# Substitutions in an antibody Fv designed against a CARDB domain-containing protein

Target, from a CARDB domain-containing protein of Katanobacteria: MGQVLPTQFQGENASIPWVLSFTWATTVSSPTSVTAYKNGSDVSSTVLSGSNSVSGTNLTLKNLGSTTGGELYIIDIVVAVDGVTDEWWLPVQVLKETTGKTT

Starting Fv: VH: EVQLQESGAELVRPGTSVKMSCKAAGYEAFLSIIGWVKQRPGHGLEWIGDIFLLLGKANYNEKFKGKATLTADTSSSTAYMQLSSLTSEDSALYYCARLDHRYGNRFAYWGQGTLVTVSA VL: DIVMTQSPASLSASVGETVTITCRASENVYIRLTWYQQKQGKSPQLLVYNANNLAEGVPSRFSGSGSGTQFSLKINSLQPEDFGSYYCQHHTGKTLTFGTGTKLEIK

This is the structural model for those sequences.
């Protein structure tokens, strides 16, 4: 039913509005929900900020930030694409910024 | 390389339950979405449901609600399906399959199947 | 629920012939249509995705077409290894439904 997208990476100090591009689609609706999970728990209020937006067939998500390095976050996106509601899971591996960093 | 290993054949009596397993191996196996498919001679393929292993979230074909229960063990990357109140209609080959993002919402990798025989 | 109907239910053909099998959806499924091949005694294998894209390793004699409610799988110059069953599947919404199946037999 749903789909797991390729794992993305961001630094623990970053705040990134990840973009889902539905290049095959004609229409993309505003998402029904966007939820962030860590260890199976909903942490959306802690790590998601701003708003979702749609431009053409690109869905820009709320910023993922205030994350903990070394943790894996799953963003659960429920959105209608060409009138069909689907569920997409975006894994984001957050990297500790002390590795390979001077100071 | 993704591989799916299903549990062995089952011979069971009517009215009992059976639980079968599907172990995913390979890159990011714990992030698998595992679907279950029933095949009986003359009936083609029937989708039962699917489950996201990491979150334990399942979706069911309405036809199989109450018959099938999908669960997952993330630490072993294993999906389970339990069939309850078995009848002869439940005798079938049961496949597990993994969705692949390259191919959208569809079953790119299949297990070998678990044969369930319900016999008095 | 979206009903997927395949036609014909069975088909006999000779090596070297070109055949077409069809799949009809009861509702618009856009291009969210998949074809699987299942040889006798084997697990299903992915053949075509998103209506017209060949899966990795699938010979170019296979082609898929269609959108909306009407889809076709065409097999040019049949080979002995092409005989078996073919299933379409939609993946719209939270449900997945297989077509009724088409058995392709050697004449």
């Amino acid at each position: 039913m749903g789909q797991v997208l390729p794992t993305q990476f961001q630094g623990e100090n970053a705040s990134i509005p990840w973009v889902l591009s539905f290049t095959w689609a004609t229409t993309v609706s505003s998402p029904t929900s966007v939820t962030a999970y860590k260890n199976g728990s909903d942490v959306s209020s802690t790590v998601l900020s701003g708003s979702n937006s749609v431009s053409g067939t690109n869905l820009t998500l709320k910023n993922l930030g205030s994350t903990t390095g070394g943790e894996l976050y799953i963003i659960d996106i429920v959105v209608a694409v060409d009138g069909v509601t689907d569920e997409w899971w975006l894994p984001v591996q957050v990297l500790k910024e002390t590795t390979g960093k001077t100071t | 390389e993704v591989q799916l290993q299903e549990s062995g054949a089952e011979l069971v009596r009517p009215g009992t339950s059976v639980k079968m397993s599907c172990k995913a191996a390979g890159y990011e196996a714990f992030l698998s979405i595992i679907g279950w498919v029933k095949q009986r001679p003359g009936h083609g393929l029937e989708w039962i449901g699917d489950i996201f292993l990491l979150l334990g979230k399942a979706n069911y074909n309405e036809k199989f609600k109450g018959k099938a229960t999908l669960t997952a063990d993330t630490s072993s990357s294993t999906a389970y399906m339990q069939l309850s109140s078995l009848t002869s209609e439940d005798s079938a080959l049961y496949y597990c399959a993994r969705l692949d993002h390259r191919y959208g919402n569809r079953f790119a990798y299949w297990g070998q199947g678990t044969l369930v025989t319900v016999s008095a | 629920d979206i009903v997927m109907t395949q036609s014909p239910a069975s088909l006999s053909a000779s090596v070297g012939e070109t055949v077409t099998i069809t799949c009809r959806a009861s509702e618009n499924v856009y291009i969210r249509l998949t074809w699987y091949q299942q040889k006798q005694g084997k697990s299903p294998q992915l053949l075509v995705y998103n209506a017209n894209n060949l899966a990795e390793g699938v010979p170019s004699r296979f082609s898929g077409s269609g959108s909306g409610t009407q889809f076709s799988l065409k097999i040019n110059s049949l080979q002995p290894e092409d005989f078996g069953s073919y299933y379409c599947q939609h993946h719209t919404g939270k449900t997945l439904t297989f077509g009724t199946g088409t058995k392709l037999e050697i004449k």

The site combines the target's N-terminal stretch, Met1 to Thr7, with strands bearing hydrophobic Leu72, Ile74, Val84, Trp89 and Pro91, aromatic Tyr37, and acidic Asp76, Asp86 and Glu87. Binder residues are marked VH or VL and numbered sequentially along each chain; unmarked residues are the target's. All structures here are modeled, so every effect on binding is a prediction rather than a measurement. The starting Fv serves as the first lead.

Candidate 1. Arginine in place of VH Lys57, in CDR-H2, is about level with the current lead by the score. Both side chains form salt bridges with Asp76 and Glu87. Arginine also packs against Tyr37 and hydrogen-bonds to it, but positive charge seems sufficient here. The lead keeps lysine.

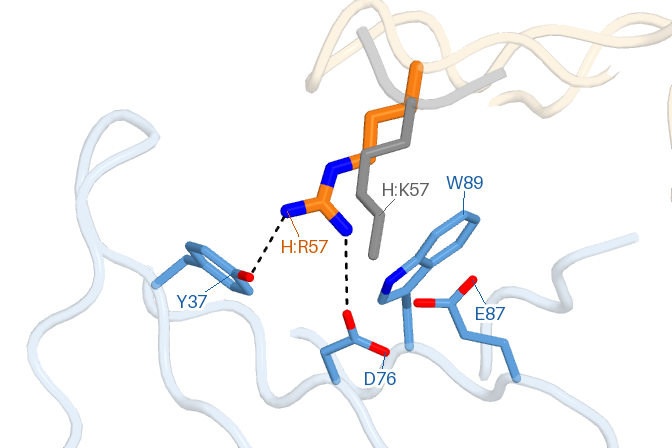
Arginine in place of VH Lys57 near Tyr37, Asp76 and Glu87, with the old side chain gray, the new one orange and target residues blue. In every panel, a dashed line is a polar contact in that particular model; the text counts only contacts that most of the models share.

Candidate 2. Glutamine in place of VH Leu54 (CDR-H2), arginine in place of VL Lys94 and lysine in place of VL Thr95 (both CDR-L3) give a design superior by the score. Glutamine preserves leucine's contact with Ile74. Both old VL residues only graze Met1; now the arginine makes a backbone hydrogen bond with it and a salt bridge with Glu87, while the lysine has no lasting contact. VH Phe52 and VH Leu55 also reach Ile74, although two hydrogen bonds disappear elsewhere. The credit cannot be divided, and all three enter the lead.

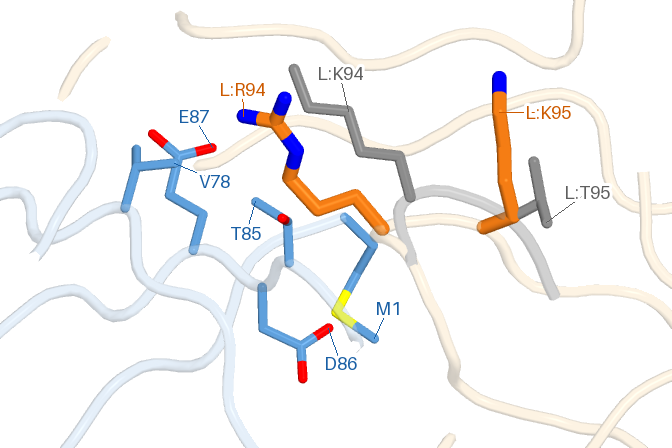
Arginine and lysine in place of VL Lys94 and VL Thr95, with Met1 and Glu87.

Candidate 3. With leucine in place of VH Phe52, in CDR-H2, the design is inferior by the score. The aromatic ring spans Val4, Ile74 and Trp89, whereas leucine reaches only Trp89. This broad hydrophobic patch appears to need the larger side chain, and phenylalanine stays.

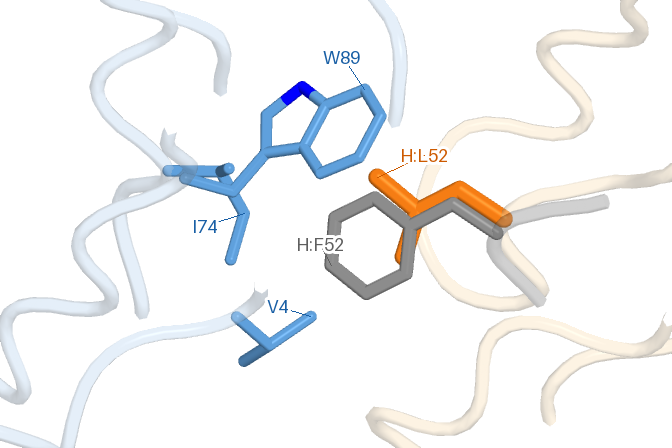
Leucine in place of VH Phe52, with Val4, Ile74 and Trp89.

Candidate 4. Glutamate in place of VH Asp50, glycine in place of VL Arg32 and serine in place of VL Thr92 prove inferior by the score. Glutamate keeps the Met1 contact and adds a hydrogen bond to the Gly2 backbone. Glycine, however, gives up the CDR-L1 salt bridge with Asp86, and packing on Val84 fades at both VL positions and at VL Tyr30. These losses probably outweigh the gain; the set is dropped.

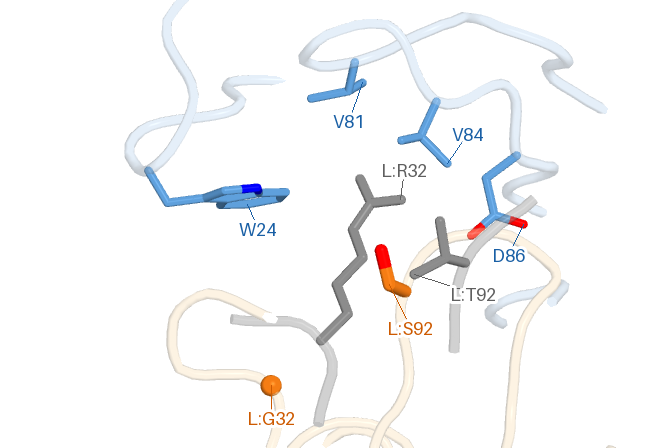
Glycine and serine in place of VL Arg32 and VL Thr92, with Val84 and Asp86.

Candidate 5. This candidate has isoleucine in place of VH Leu31 and valine in place of VH Ile33, both in CDR-H1, plus aspartate in place of VH Gln54. By the score it is inferior. Isoleucine and aspartate retain their predecessors' contacts with Pro91 and Ile74, respectively, but the shorter valine holds only Trp89, losing Gln3 and Val4. Thinner packing is a plausible cause, and none is kept.

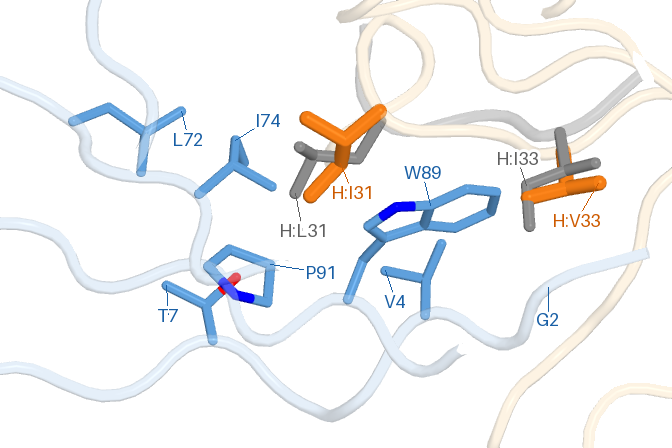
Isoleucine and valine in place of VH Leu31 and VH Ile33, with Val4, Trp89 and Pro91.

Candidate 6. Methionine in place of VH Phe52, with phenylalanine in place of both VH Leu55 and VL Leu96, is far inferior by the score. In the lead, the two VH residues cover Val4, Tyr37, Ile74 and Trp89, and VL Leu96 meets Met1. The candidate cannot be placed reliably on the target, so its contacts offer no explanation. The lead stands.

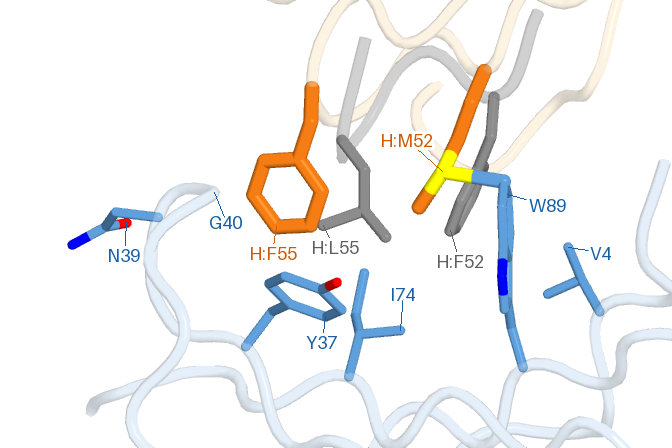
Methionine and phenylalanine in place of VH Phe52 and VH Leu55, with Tyr37, Ile74 and Trp89.

Candidate 7. Methionine in place of VH Leu55, tryptophan in place of VH Leu99 and aspartate in place of VH Asn105 make an inferior design by the score. Methionine trades Ile74 for Trp89. In CDR-H3, tryptophan extends the Met1 contact to Gly2 and Gln3, but aspartate loses asparagine's Gln3 packing and its hydrogen bond to the Val4 backbone. Lacking an amide donor may matter, though no substitution is isolated. All are discarded.

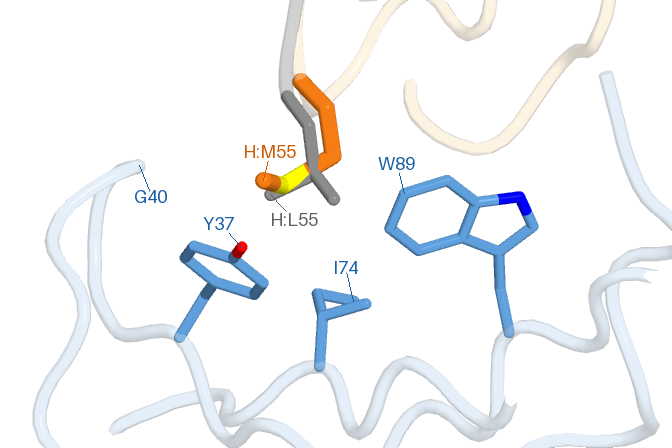
Methionine in place of VH Leu55, with Tyr37, Ile74 and Trp89.

Candidate 8. Serine in place of VL Arg94 leaves the score essentially unchanged. Serine hydrogen-bonds to the Met1 backbone but forms no salt bridge with Glu87, suggesting that this charge pair is dispensable. Arginine remains.

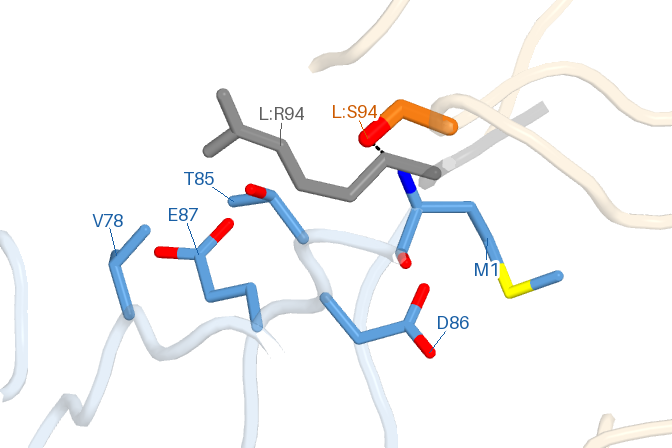
Serine in place of VL Arg94, with Met1 and Glu87.

Candidate 9. With arginine in place of VL His91, in CDR-L3, the score is again comparable. Arginine keeps histidine's packing on Met1, hydrogen-bonds to that residue's backbone and pairs with Asp86. Meanwhile VH Asn105 loses its bond to Val4 and VL Thr92 leaves Val84. The gains and losses may cancel, and the lead is unchanged.

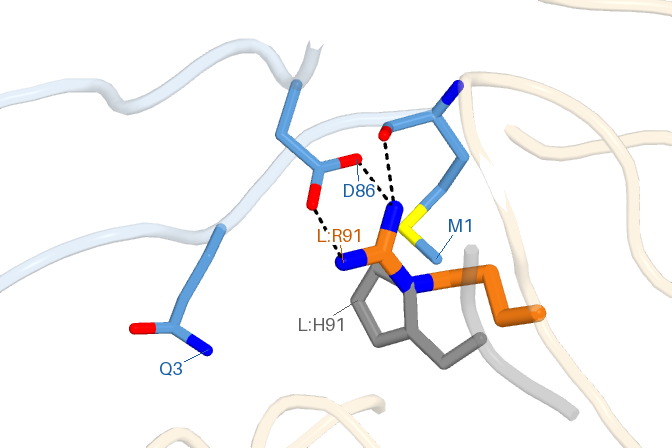
Arginine in place of VL His91, with Met1 and Asp86.

Candidate 10. Isoleucine in place of VL Arg94 is inferior by the score and is not adopted. The backbone bond with Met1 survives, and the Glu87 salt bridge goes. Since serine does without that bridge, a likelier cause is that a branched hydrophobic group suits these polar surroundings poorly.

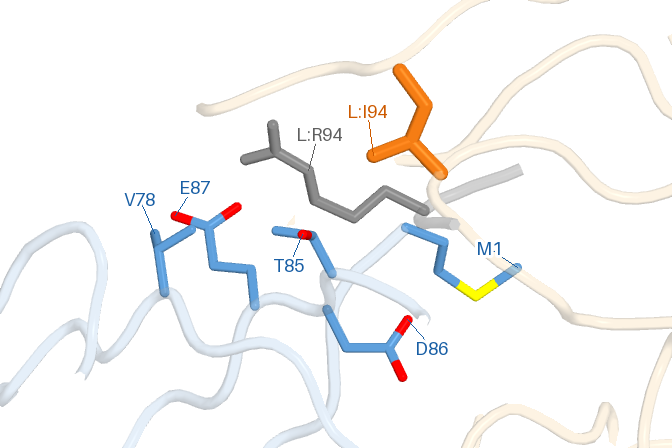
Isoleucine in place of VL Arg94, with Met1 and Glu87.

Candidate 11. Arginine in place of both VH Lys57 and VH Leu99, with tryptophan in place of VL Leu96, is superior by the score. VH Arg57 keeps both salt bridges and hydrogen-bonds to Tyr37. The other two retain the leucines' packing on Met1, and VH Arg99 adds a hydrogen bond to the Gly2 backbone. Because VH Arg57 alone is neutral in candidate 1, the benefit may come from those two or from the combination. This becomes the current lead.

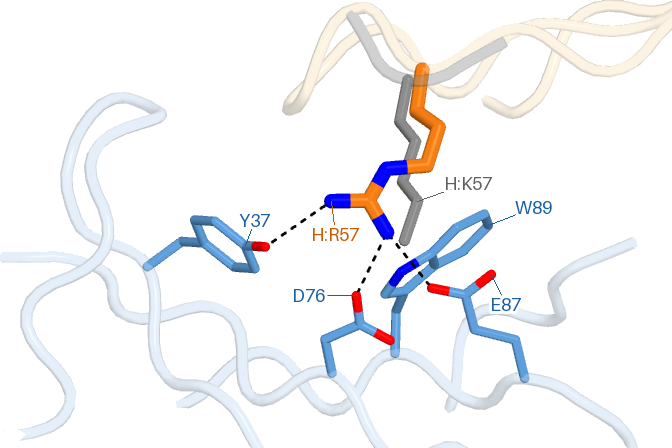
Arginine in place of VH Lys57, with Tyr37, Asp76 and Glu87.

Candidate 12. Phenylalanine in place of VH Leu55, now by itself, is far inferior by the score. Leucine rests against Tyr37 and Trp89; the ring touches these plus Gly40 and Ile74. The added contacts do not explain the decline, though a rigid ring may crowd this spot, which would also fit candidate 6. Leucine stays.

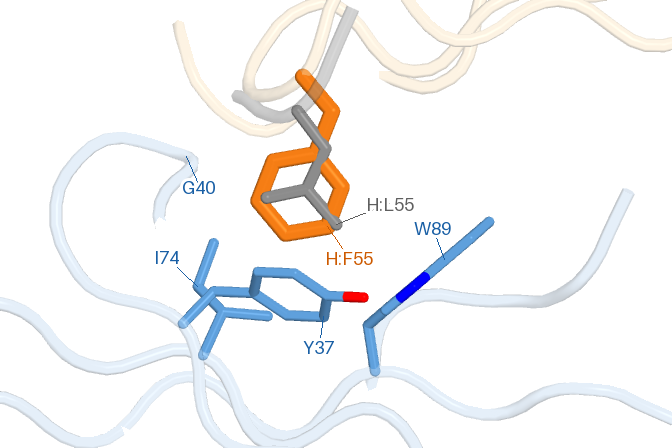
Phenylalanine in place of VH Leu55, with Tyr37, Gly40, Ile74 and Trp89.

Candidate 13. Valine in place of VH His101, in CDR-H3, gives an inferior score. Histidine lies against Leu5 and Pro6, while valine reaches only Pro6. The bond from VH Asn105 to Val4 and the bridge from VL Arg32 to Asp86 also vanish, so the ring may help seat the wider interface. Histidine is retained.

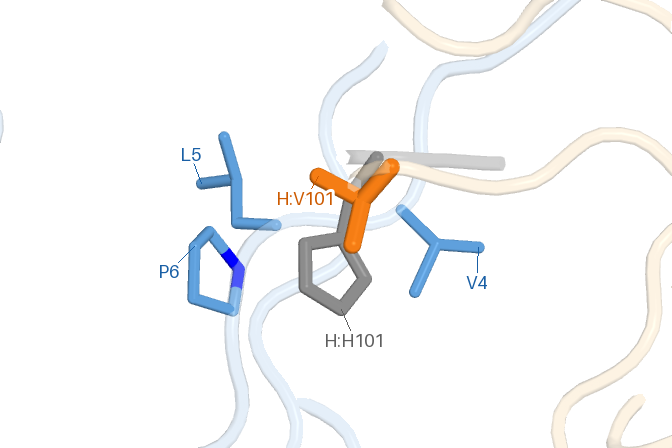
Valine in place of VH His101, with Leu5 and Pro6.

Candidate 14. Asparagine in place of VL His91 is superior by the score and joins the lead. Histidine packs against Met1, but asparagine makes no persistent target contact, and VH Ile33 loses Gln3. The contacts do not account for the gain; a smaller residue might simply leave the target's N-terminus more room.

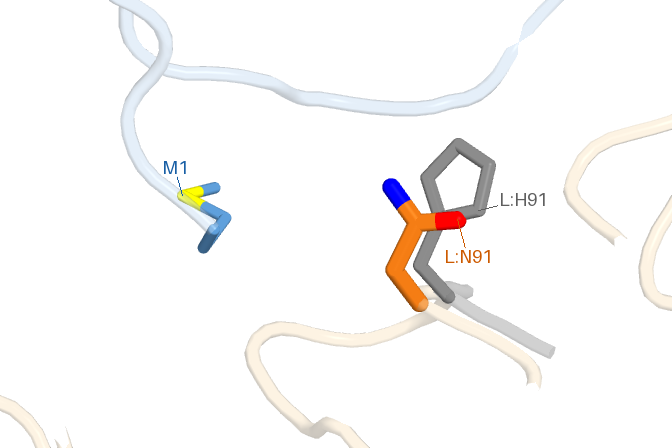
Asparagine in place of VL His91, with Met1.

Candidate 15. Isoleucine in place of VH Leu31, asparagine in place of VH Leu55 and glutamine in place of VL Arg32 are together far inferior by the score. The original residues respectively touch Pro91, pack against Tyr37, Ile74 and Trp89, and pair with Asp86. No dependable model of the complex emerges. Removing both a hydrophobic anchor and a charge could be responsible, and the lead stands.

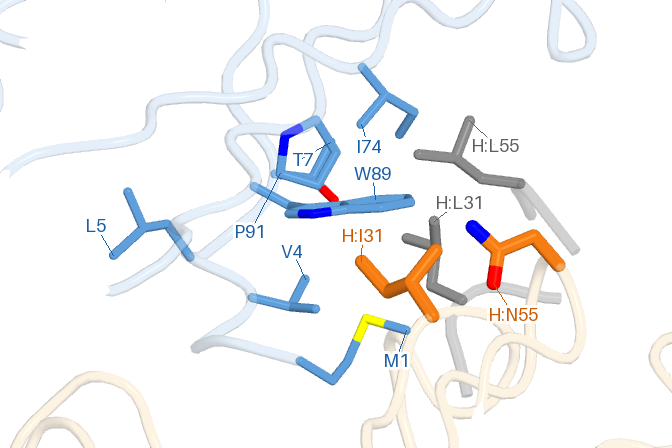
Isoleucine and asparagine in place of VH Leu31 and VH Leu55, with Ile74, Trp89 and Pro91.

Candidate 16. With phenylalanine in place of VH Leu31, the score is inferior. The ring keeps Pro91 and adds Leu72, but VH Glu28 loses its hydrogen bond to Thr7 and VH Phe52 leaves Ile74. The extra bulk probably disturbs its neighbors, so leucine remains.

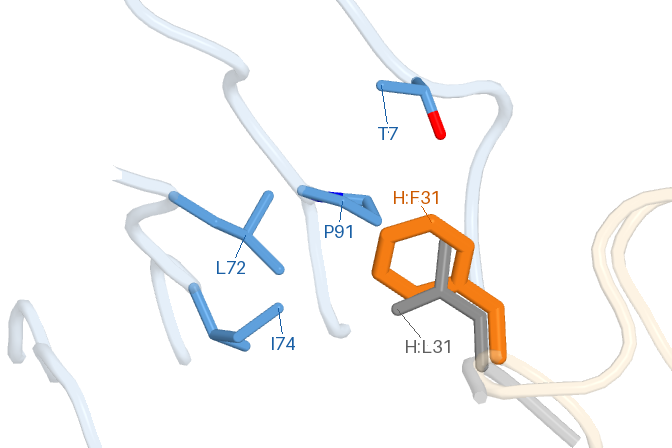
Phenylalanine in place of VH Leu31, with Thr7, Leu72, Ile74 and Pro91.

Candidate 17. Glutamine in place of VH Leu31, tyrosine in place of VH Gln54 and histidine in place of VH Arg57 yield a design far inferior by the score, and it is set aside. Glutamine still touches Pro91, while tyrosine keeps Ile74 but loses Leu72. Histidine, shorter and mostly uncharged, forfeits the Tyr37 hydrogen bond and both salt bridges, a likely but unisolated cause.

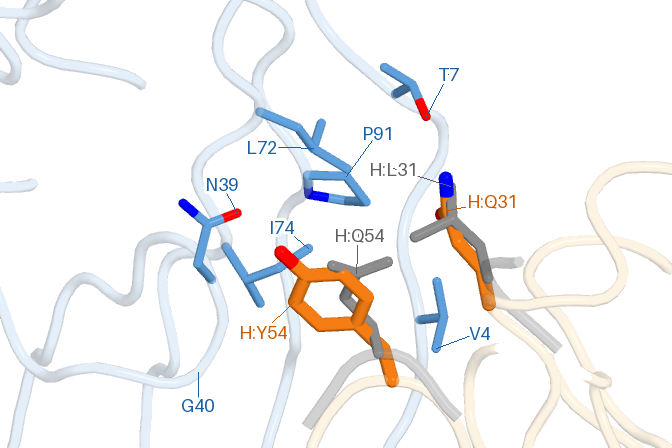
Glutamine and tyrosine in place of VH Leu31 and VH Gln54, with Leu72, Ile74 and Pro91.

The best design is candidate 14, far superior to the start by the score and with a confidently predicted interface. It carries the substitutions of candidates 2, 11 and 14.

Final Fv: VH: EVQLQESGAELVRPGTSVKMSCKAAGYEAFLSIIGWVKQRPGHGLEWIGDIFLQLGRANYNEKFKGKATLTADTSSSTAYMQLSSLTSEDSALYYCARRDHRYGNRFAYWGQGTLVTVSA VL: DIVMTQSPASLSASVGETVTITCRASENVYIRLTWYQQKQGKSPQLLVYNANNLAEGVPSRFSGSGSGTQFSLKINSLQPEDFGSYYCQHNTGRKWTFGTGTKLEIK

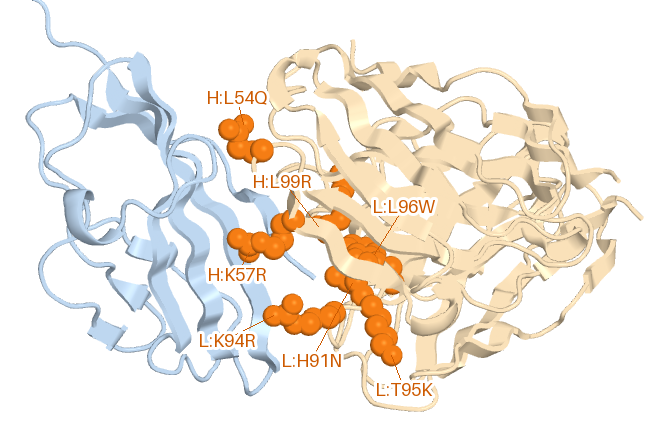
The final complex, with the target pale blue, the binder pale orange and side chains that differ from the start as orange spheres.

The predictions favor closely fitted hydrophobic side chains over Val4, Tyr37, Ile74, Trp89 and Pro91: phenylalanine at VH 52, leucine at VH 31 and VH 55 and, less certainly, isoleucine at VH 33. They also appear to favor long, positive side chains at VH 57, facing Asp76 and Glu87, and at VL 32, facing Asp86. Along the target's N-terminal stretch, the preferred model has VH His101 against Leu5 and Pro6, with VH Arg99 and VH Asn105 hydrogen-bonding to the backbone. Near Met1, a small polar residue suits VL 91, and VL 94 accepts arginine or serine.

The predictions disfavor phenylalanine at VH 31 and especially VH 55, leucine at VH 52, valine at VH 101 and isoleucine at VL 94. On this target, fit appears to count for more than the number of contacts.